# Tuning a nanobody against a MafI family immunity protein

The target is a MafI family immunity protein from Gammaproteobacteria: MATVAGTKLKSLGETFNDRVSAEELNYALSYIDFGEEPLALEMLCDHICEHEIIITKNEYESICKLNSSLNNPLDKNVINHLKSLISS

The starting nanobody, numbered sequentially along its chain: DVQLVESGGGLVQPGGSLRLSCAASGRDSSIDYLGWFRQAPGKEREFIGAIELSDNTPYYALSEYGRFTISRDNSKNTLYLQMNSLRPEDTAVYYCAALREDARRDKFVVLYWGQGTLVTVSS

A model of the two together, with the target as the first chain:
Amino acid sequence: MATVAGTKLKSLGETFNDRVSAEELNYALSYIDFGEEPLALEMLCDHICEHEIIITKNEYESICKLNSSLNNPLDKNVINHLKSLISS
Amino acid sequence: DVQLVESGGGLVQPGGSLRLSCAASGRDSSIDYLGWFRQAPGKEREFIGAIELSDNTPYYALSEYGRFTISRDNSKNTLYLQMNSLRPEDTAVYYCAALREDARRDKFVVLYWGQGTLVTVSS
């Protein structure tokens, strides 16, 4: 049975279908199937930051909750960058 | 104790749609989610997804490209599974479940199962 964090991360990743290519999403999220949820979160967030993808406040909060539950794999500078991408 | 009763299963042609319902009764404060599983013949029971009761946020374990939607009617304490663009491989017994988190293991734990409702997708 899938992990709680893995399930929530897959569901979060799918909210980006209109902003991130299916190829990139599937690649990042595939790491969940190997028990690498922290790496999957890092890859998704690195892509969001690299491409300056606008996110919602709810998406940012979901990322922060997942980051905490996965023992904080994201660097503080990534979290700060993500915060700057929240739409007003 | 909690009881879960599924309904809405049946025979549907490929490409069709079907909405399953799960009536939940009783109380258990340890329940965090209501969710759906399915079991195809000869296969293990598969987690589809769940809705978190605190805020009705759905989460999907099965990546079916948005074909399945989980929702809940709080006033009726009823869980739904909307299935669109059905395929023969979606043929299975579908189960409603009540779940809690095991935070130590980061796992869902099923506390209660429904009896199941059969969905057959065939020409």

All structures and binding effects here are model predictions, not experimental findings.

## Step 1: Lys107

Suppose the binder has glutamate in place of Lys107. Does it become a poorer binder? No, it is predicted to be about as good as before.

This CDR3 lysine hydrogen-bonds to the backbone of target Met1, while glutamate only grazes target Val4. The bond appears dispensable. The starting design remains the parent, the design on which the next change is made.

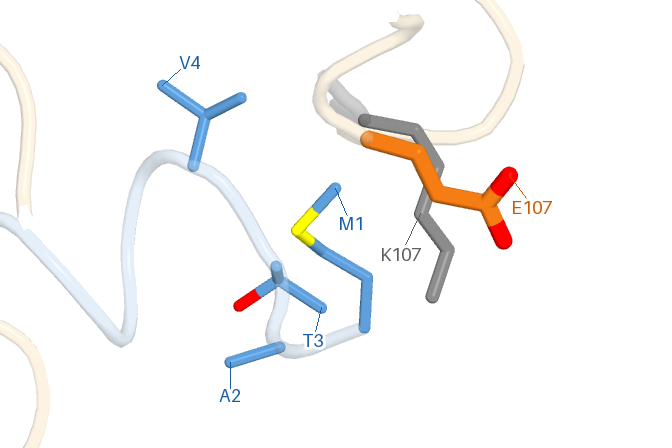
Glutamate (orange) in place of Lys107 (gray), with target Met1 through Val4 in blue. Only one of the repeated predictions is pictured each time, with dashes for its possible hydrogen bonds; the text follows the consensus of the predictions, so the two can differ.

## Step 2: Ala103 and Arg105

Is serine in place of Ala103, with tyrosine in place of Arg105, favorable or unfavorable for binding? Neither; the pair looks neutral in the model.

These CDR3 positions make no consistent contact with the target before or after. Elsewhere, binder Ser63 loses its hydrogen bond to target Glu14 at no apparent net cost. The parent stays.

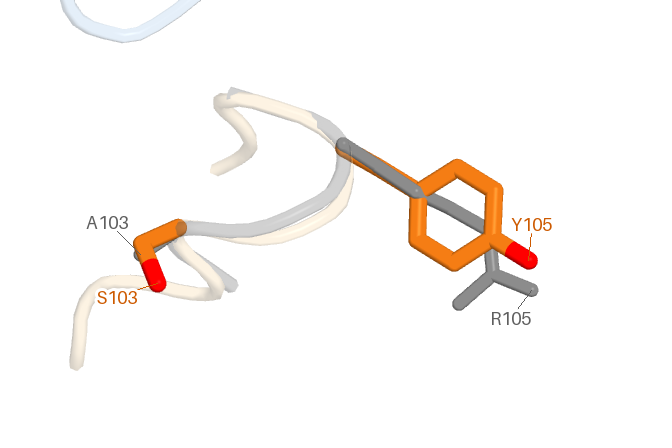
Serine in place of Ala103 and tyrosine in place of Arg105, with no target residue near enough to draw.

## Step 3: Tyr33 and Asp106

If we put valine in place of both Tyr33 and Asp106, should the binder improve? No, expect a steep decline.

In the parent, CDR1's Tyr33 rests against target Lys8 and hydrogen-bonds to it. CDR3's Asp106 pairs backbone to backbone with target Val4 and bonds to the backbone of target Ala5. Valine's side chain cannot hydrogen-bond, which may matter at either site, but the variant cannot be placed reliably on the target and is dropped.

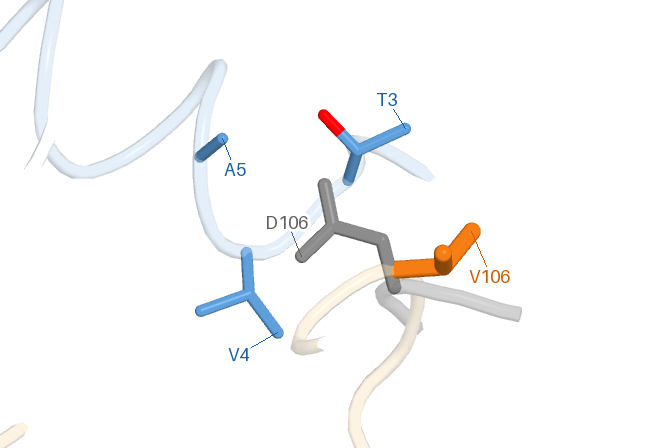
Valine in place of Asp106, beside target Thr3, Val4 and Ala5.

## Step 4: Asp106 and Phe108

Imagine the parent with glutamate in place of Asp106 and threonine in place of Phe108. How does its affinity compare? It is predicted to be far lower.

Phe108, in CDR3, lies against target Met1, Val4 and Thr7. Threonine offers much less nonpolar surface, and glutamate pushes the charge at 106 farther out. Either could hurt, but the model finds no convincing arrangement to inspect. Neither change is kept.

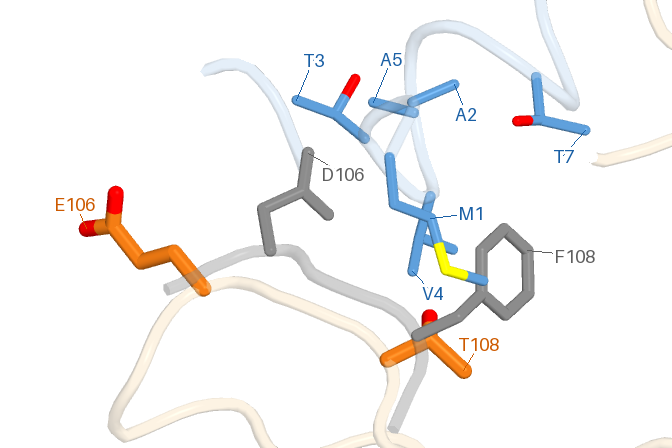
Glutamate in place of Asp106 and threonine in place of Phe108, laid onto the parent's pose near target Met1 through Ala5 and Thr7.

## Step 5: Tyr33 and Tyr59

Can a variant with glutamine in place of Tyr33 and threonine in place of Tyr59 out-bind the parent? No, it is predicted to fall far short.

Both tyrosines press against target Lys8, and Tyr59, in CDR2, also meets target Ser11. Glutamine hardly reaches the lysine and loses the hydrogen bond, while threonine touches target Thr7 and Lys8. Aromatic rings probably cradle the lysine's long hydrocarbon stem better, so both tyrosines stay.

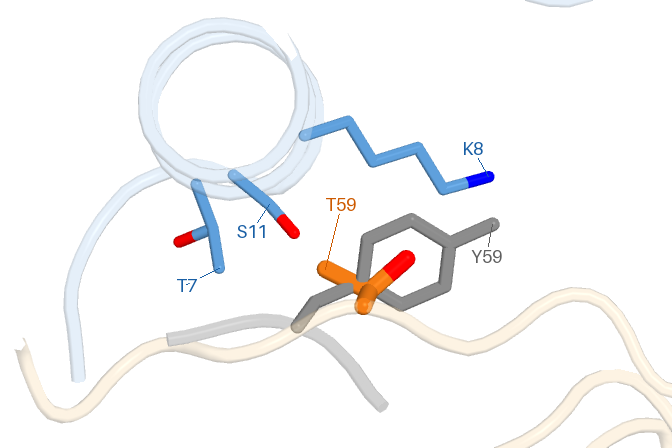
Threonine in place of Tyr59, beside target Thr7, Lys8 and Ser11.

## Step 6: Asp106 and Phe108

Is asparagine in place of Asp106, with leucine in place of Phe108, worth pursuing? No, predicted binding is much worse.

Asparagine keeps aspartate's shape without its charge, and leucine stays hydrophobic but removes the ring that covers target Met1, Val4 and Thr7. The modelled complex is too uncertain to show which change is responsible. The parent stands.

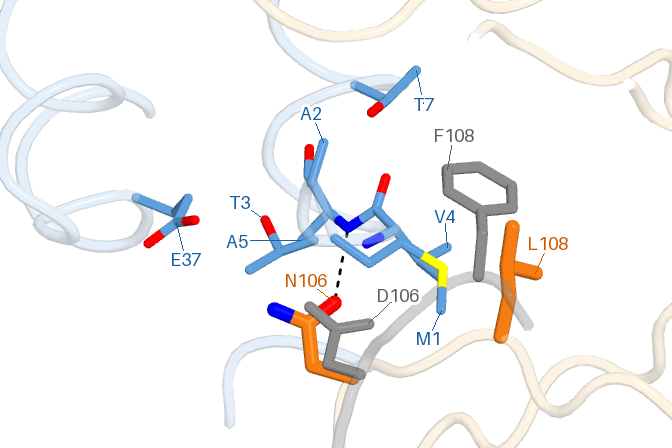
Asparagine in place of Asp106 and leucine in place of Phe108, near target Met1 through Ala5, Thr7 and Glu37.

## Step 7: Asp106

Suppose the only change is asparagine in place of Asp106. Is this a poorer binder? No, the model predicts a better one.

Asn106 keeps the backbone pairing with target Val4, hydrogen-bonds to the backbones of target Val4 and Ala5, and leans on target Thr3. Binder Phe108 also reaches that threonine, while Lys107 loses its bond to target Met1. An amide can both donate and accept hydrogen bonds, which may suit this stretch of backbone. This design becomes the parent, and it points to leucine as the problem in step 6.

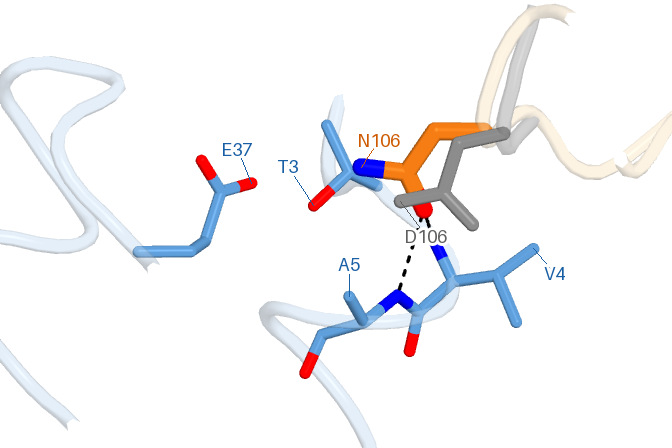
Asparagine in place of Asp106, beside target Thr3, Val4, Ala5 and Glu37.

## Step 8: Tyr59 and Phe108

Is tryptophan in place of both Tyr59 and Phe108 favorable or unfavorable? Favorable, according to the prediction.

Trp108 gives up target Thr3 but still covers target Met1, Val4 and Thr7. It adds a hydrogen bond to Thr7, plausibly through the ring NH that phenylalanine lacks. Trp59 stays against target Lys8 and leaves Ser11.

Meanwhile, binder Tyr33 stops packing against target Lys8, and binder Glu52 shifts its salt bridge from that lysine to target Lys65, joined by binder Asp55. Neither tryptophan can take sole credit, and both enter the new parent.

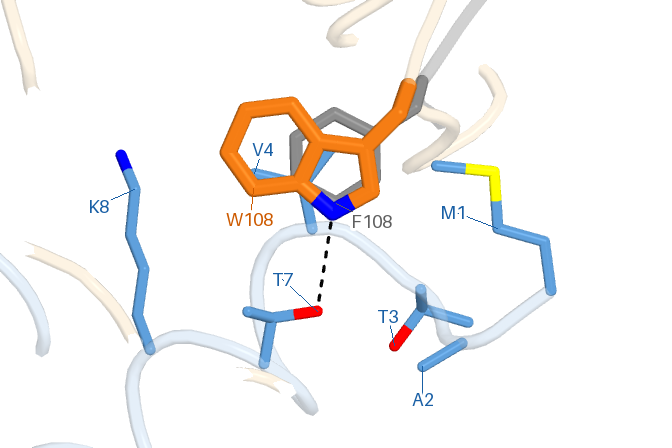
Tryptophan in place of Phe108, near target Met1 through Val4, Thr7 and Lys8.

## Step 9: Trp59 and Leu99

If we introduce tyrosine in place of Trp59 and alanine in place of Leu99, should we expect improvement? No, expect a decline.

Tyrosine regains target Ser11, but alanine loses the light touch of CDR3's Leu99 on target Met1. Binder Phe47 also leaves that methionine, and binder Glu52 releases target Lys65. Either change could be at fault, and neither is kept.

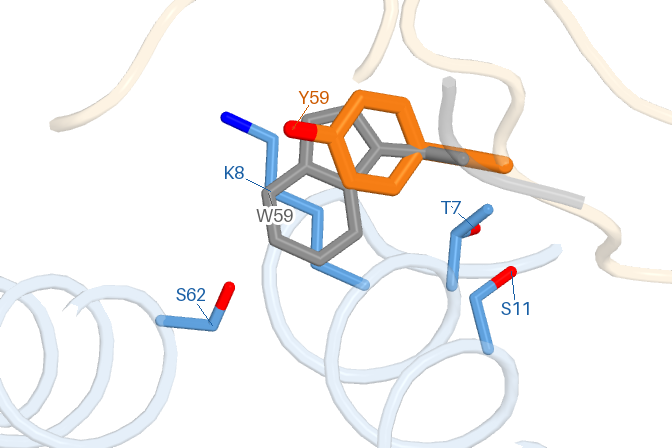
Tyrosine in place of Trp59, near target Thr7, Lys8, Ser11 and Ser62.

## Step 10: Trp59

Imagine a binder that differs from the parent only by threonine in place of Trp59. How does its affinity compare? Its computed affinity is much lower.

Threonine touches target Thr7 and Lys8, but binder Phe47 loses target Met1, and the salt bridges to target Lys65 disappear. The large ring seems to help seat the wider interface, and Trp59 stays.

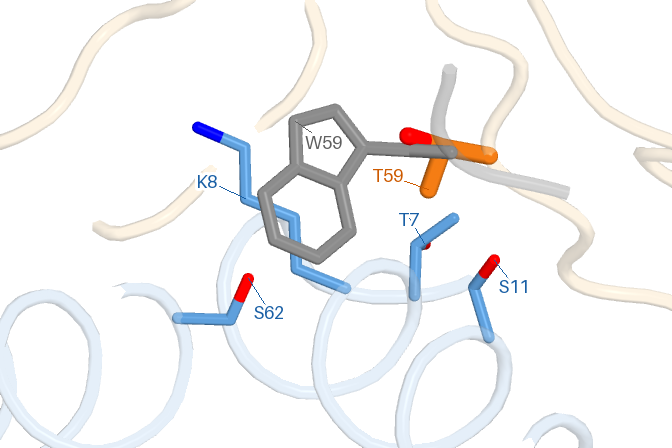
Threonine in place of Trp59, near target Thr7, Lys8, Ser11 and Ser62.

## Step 11: Trp59 and Asn106

Can tyrosine in place of Trp59, with aspartate in place of Asn106, beat the parent? No, predicted binding falls short.

In this parent, Asn106 also hydrogen-bonds to target Glu37. Aspartate keeps the backbone bonds but sets a negative charge near that glutamate, a likely repulsion. Tyr59 meets target Lys8 and Ser11, and the salt bridges to target Lys65 vanish, so the cost may be shared. The parent is unchanged.

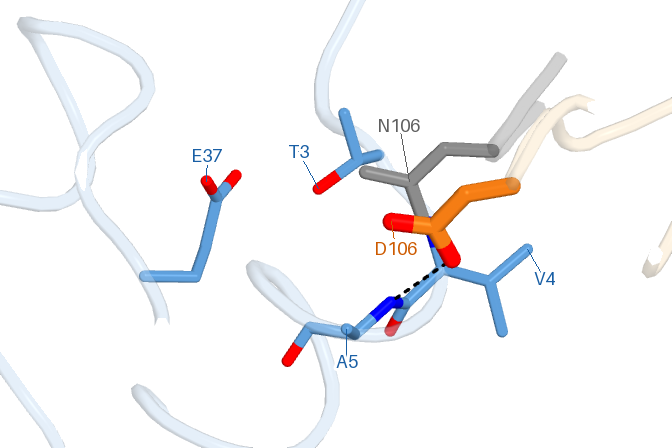
Aspartate in place of Asn106, beside target Thr3, Val4, Ala5 and Glu37.

## Step 12: Trp59 and Lys107

Is aspartate in place of Trp59, with phenylalanine in place of Lys107, worth pursuing? No, it binds far worse in the model.

Asp59 touches target Lys8 and Ser11 without forming a salt bridge, and position 107 only brushes target Val4 either way. Binder Ala61 gains contacts with target Thr7 and Lys10, but binder Phe47 leaves target Met1 and the bridges to target Lys65 break. These losses echo step 10, making the missing ring the likelier cause. The variant is dropped.

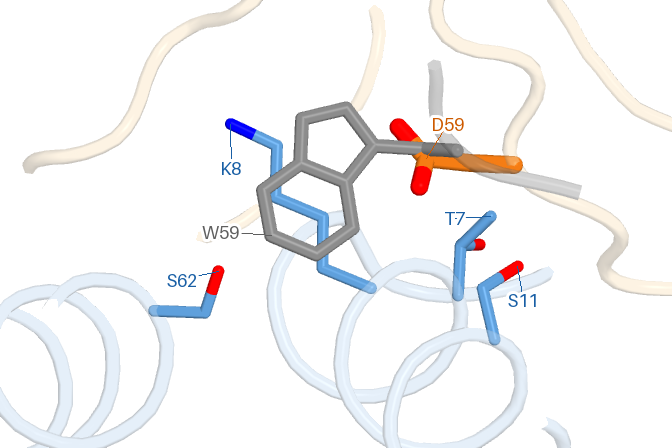
Aspartate in place of Trp59, near target Thr7, Lys8, Ser11 and Ser62.

## Step 13: Ala103 and Trp108

Suppose we have serine in place of Ala103 and phenylalanine in place of Trp108. Is the binder poorer? Yes, it is predicted to be.

Phenylalanine still covers target Met1, Val4 and Thr7 but loses the hydrogen bond to Thr7. Gains elsewhere, including renewed contacts with target Lys8, do not compensate. Since position 103 has no lasting target contact, losing tryptophan is the more plausible cause. The parent stays.

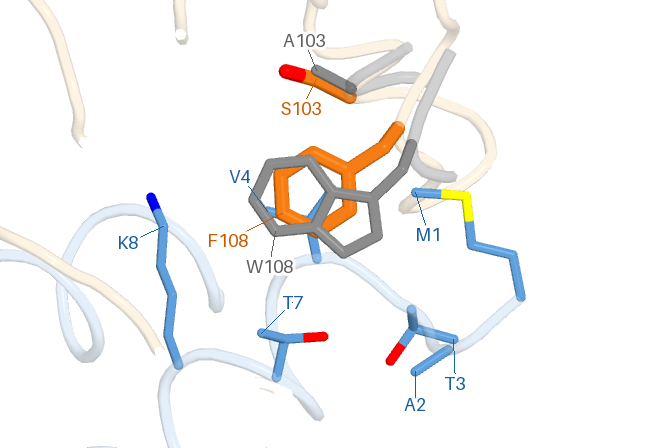
Phenylalanine in place of Trp108 and serine in place of Ala103, with target Met1 through Val4, Thr7 and Lys8.

## Step 14: Trp59 and Asn106

Is glutamate in place of Trp59, with phenylalanine in place of Asn106, favorable or unfavorable? The prediction is strongly unfavorable.

The pair removes the ring against target Lys8 and the amide beside the target's backbone and Glu37. Either loss could matter, but no trustworthy complex emerges, so the new contacts are unknown. Both changes are discarded.

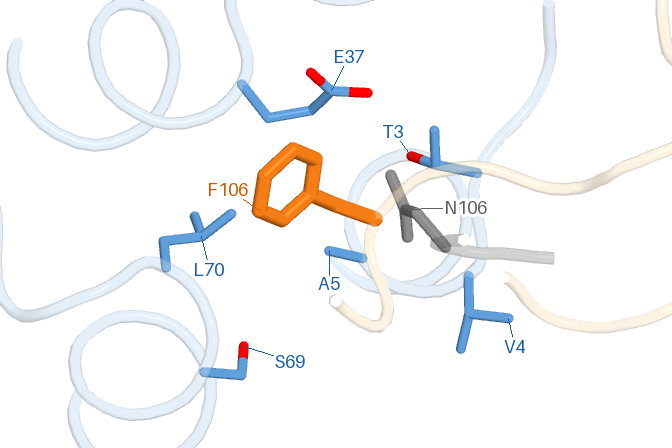
Phenylalanine in place of Asn106, near target Thr3 through Ala5, Glu37, Ser69 and Leu70.

## Step 15: Leu99

If we put threonine in place of Leu99, should binding improve? No, expect a large drop.

Leucine only skims target Met1, and threonine makes no stable contact. Binder Glu52 also loses its bridge to target Lys65. These contacts hardly explain so large an effect; perhaps leucine supports the shape of CDR3. Leu99 is retained.

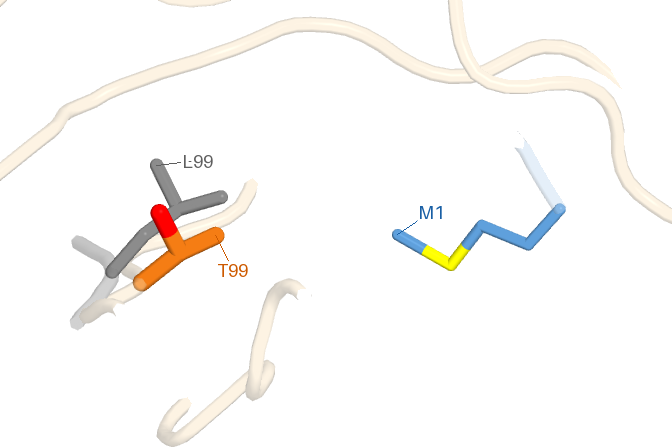
Threonine in place of Leu99, near target Met1.

## Step 16: Trp59 and Glu101

Imagine the parent with serine in place of Trp59 and leucine in place of Glu101. How does its affinity compare? The modelled affinity is far lower.

Serine scarcely reaches target Thr7, Lys8 and Ser11. Leucine keeps the CDR3 contact with target Val4 but cannot replace Glu101's salt bridge to target Lys8. The bridges to target Lys65 and the hydrogen bond to target Glu37 go too. Lost packing and lost charge pairing may both contribute, and the parent stands.

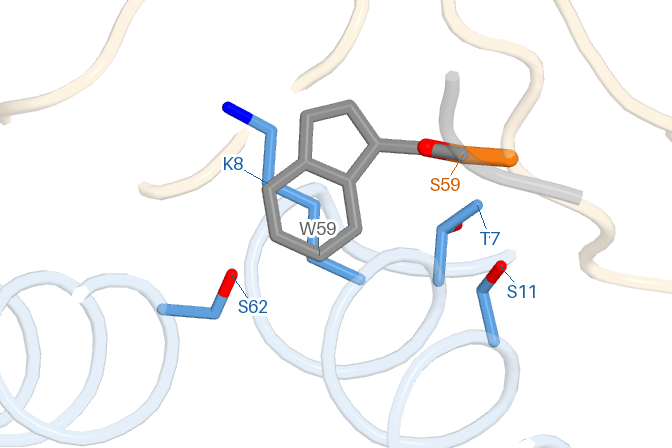
Serine in place of Trp59, near target Thr7, Lys8, Ser11 and Ser62.

## Step 17: Asn106

Can a variant with histidine in place of Asn106 out-bind the parent? Yes, the model predicts that it can.

His106 keeps only the backbone pairing with target Val4, so its own contacts do not explain the gain. Elsewhere, binder Tyr33 settles against target Lys8 again, binder Glu52 bridges to that lysine as Glu101 lets go, and binder Lys107 meets target Ala2. Histidine, polar and usually uncharged, may let the whole interface sit better. This becomes the parent.

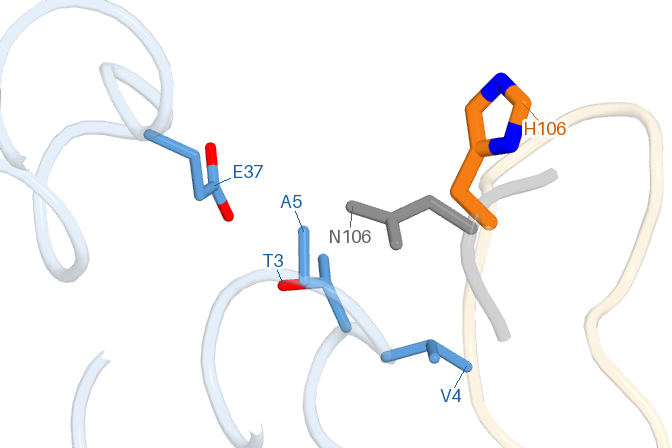
Histidine in place of Asn106, beside target Thr3, Val4, Ala5 and Glu37.

## Step 18: Trp108

Is tyrosine in place of Trp108 worth pursuing? No, it is predicted to bind far worse.

Trp108 covers target Met1, Val4 and Thr7, hydrogen-bonds to Thr7, and now pairs its backbone with target Ala2. Tyrosine is also an aromatic hydrogen-bond donor, but its hydroxyl projects from the ring's tip and may fit poorly here. Without a dependable model of the complex, that remains a guess. Trp108 stays.

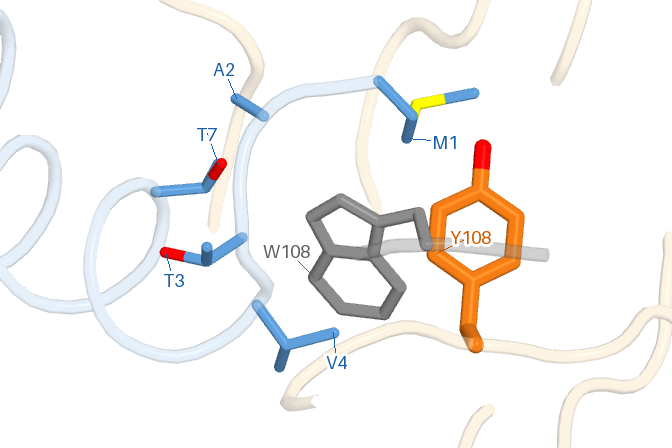
Tyrosine in place of Trp108, near target Met1 through Val4 and Thr7.

## What this target wants

The best design comes from step 17, with tryptophan in place of Tyr59 and Phe108 and histidine in place of Asp106. It is predicted to bind far better than the starting nanobody.

Its sequence: DVQLVESGGGLVQPGGSLRLSCAASGRDSSIDYLGWFRQAPGKEREFIGAIELSDNTPWYALSEYGRFTISRDNSKNTLYLQMNSLRPEDTAVYYCAALREDARRHKWVVLYWGQGTLVTVSS

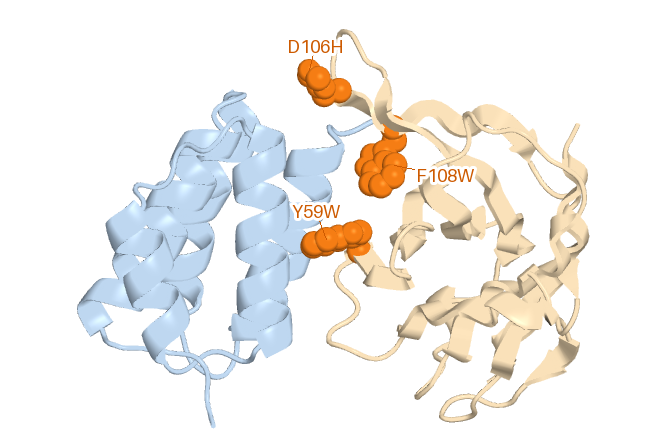
The final complex, with the target pale blue, the binder pale orange and the side chains that differ from the start as orange spheres.

The predictions favor tryptophan at binder position 108, covering target Met1 and Val4 and bonding to Thr7, with the binder's framework Phe37 and Phe47 also against that methionine. They favor a large ring at 59, where tryptophan spans target Lys8, Ser11 and Ser62, while binder Tyr33 flanks the same lysine. At 106 they prefer histidine, then asparagine, over aspartate, all retaining the backbone pairing with target Val4.

Polar contacts complete the modelled interface. Binder Glu52 bridges target Lys8 and Lys65, binder Asp55 and Thr57 also engage Lys65, and binder Tyr60 and Ser63 hydrogen-bond to target Ser11 and Glu14, respectively.

Binder positions 103, 105 and 107 look tolerant, at least in the starting design. The predictions argue against small or acidic residues at 59, leucine or tyrosine at 108, negative charge near target Glu37, and threonine in place of Leu99, however slight that leucine's contact appears.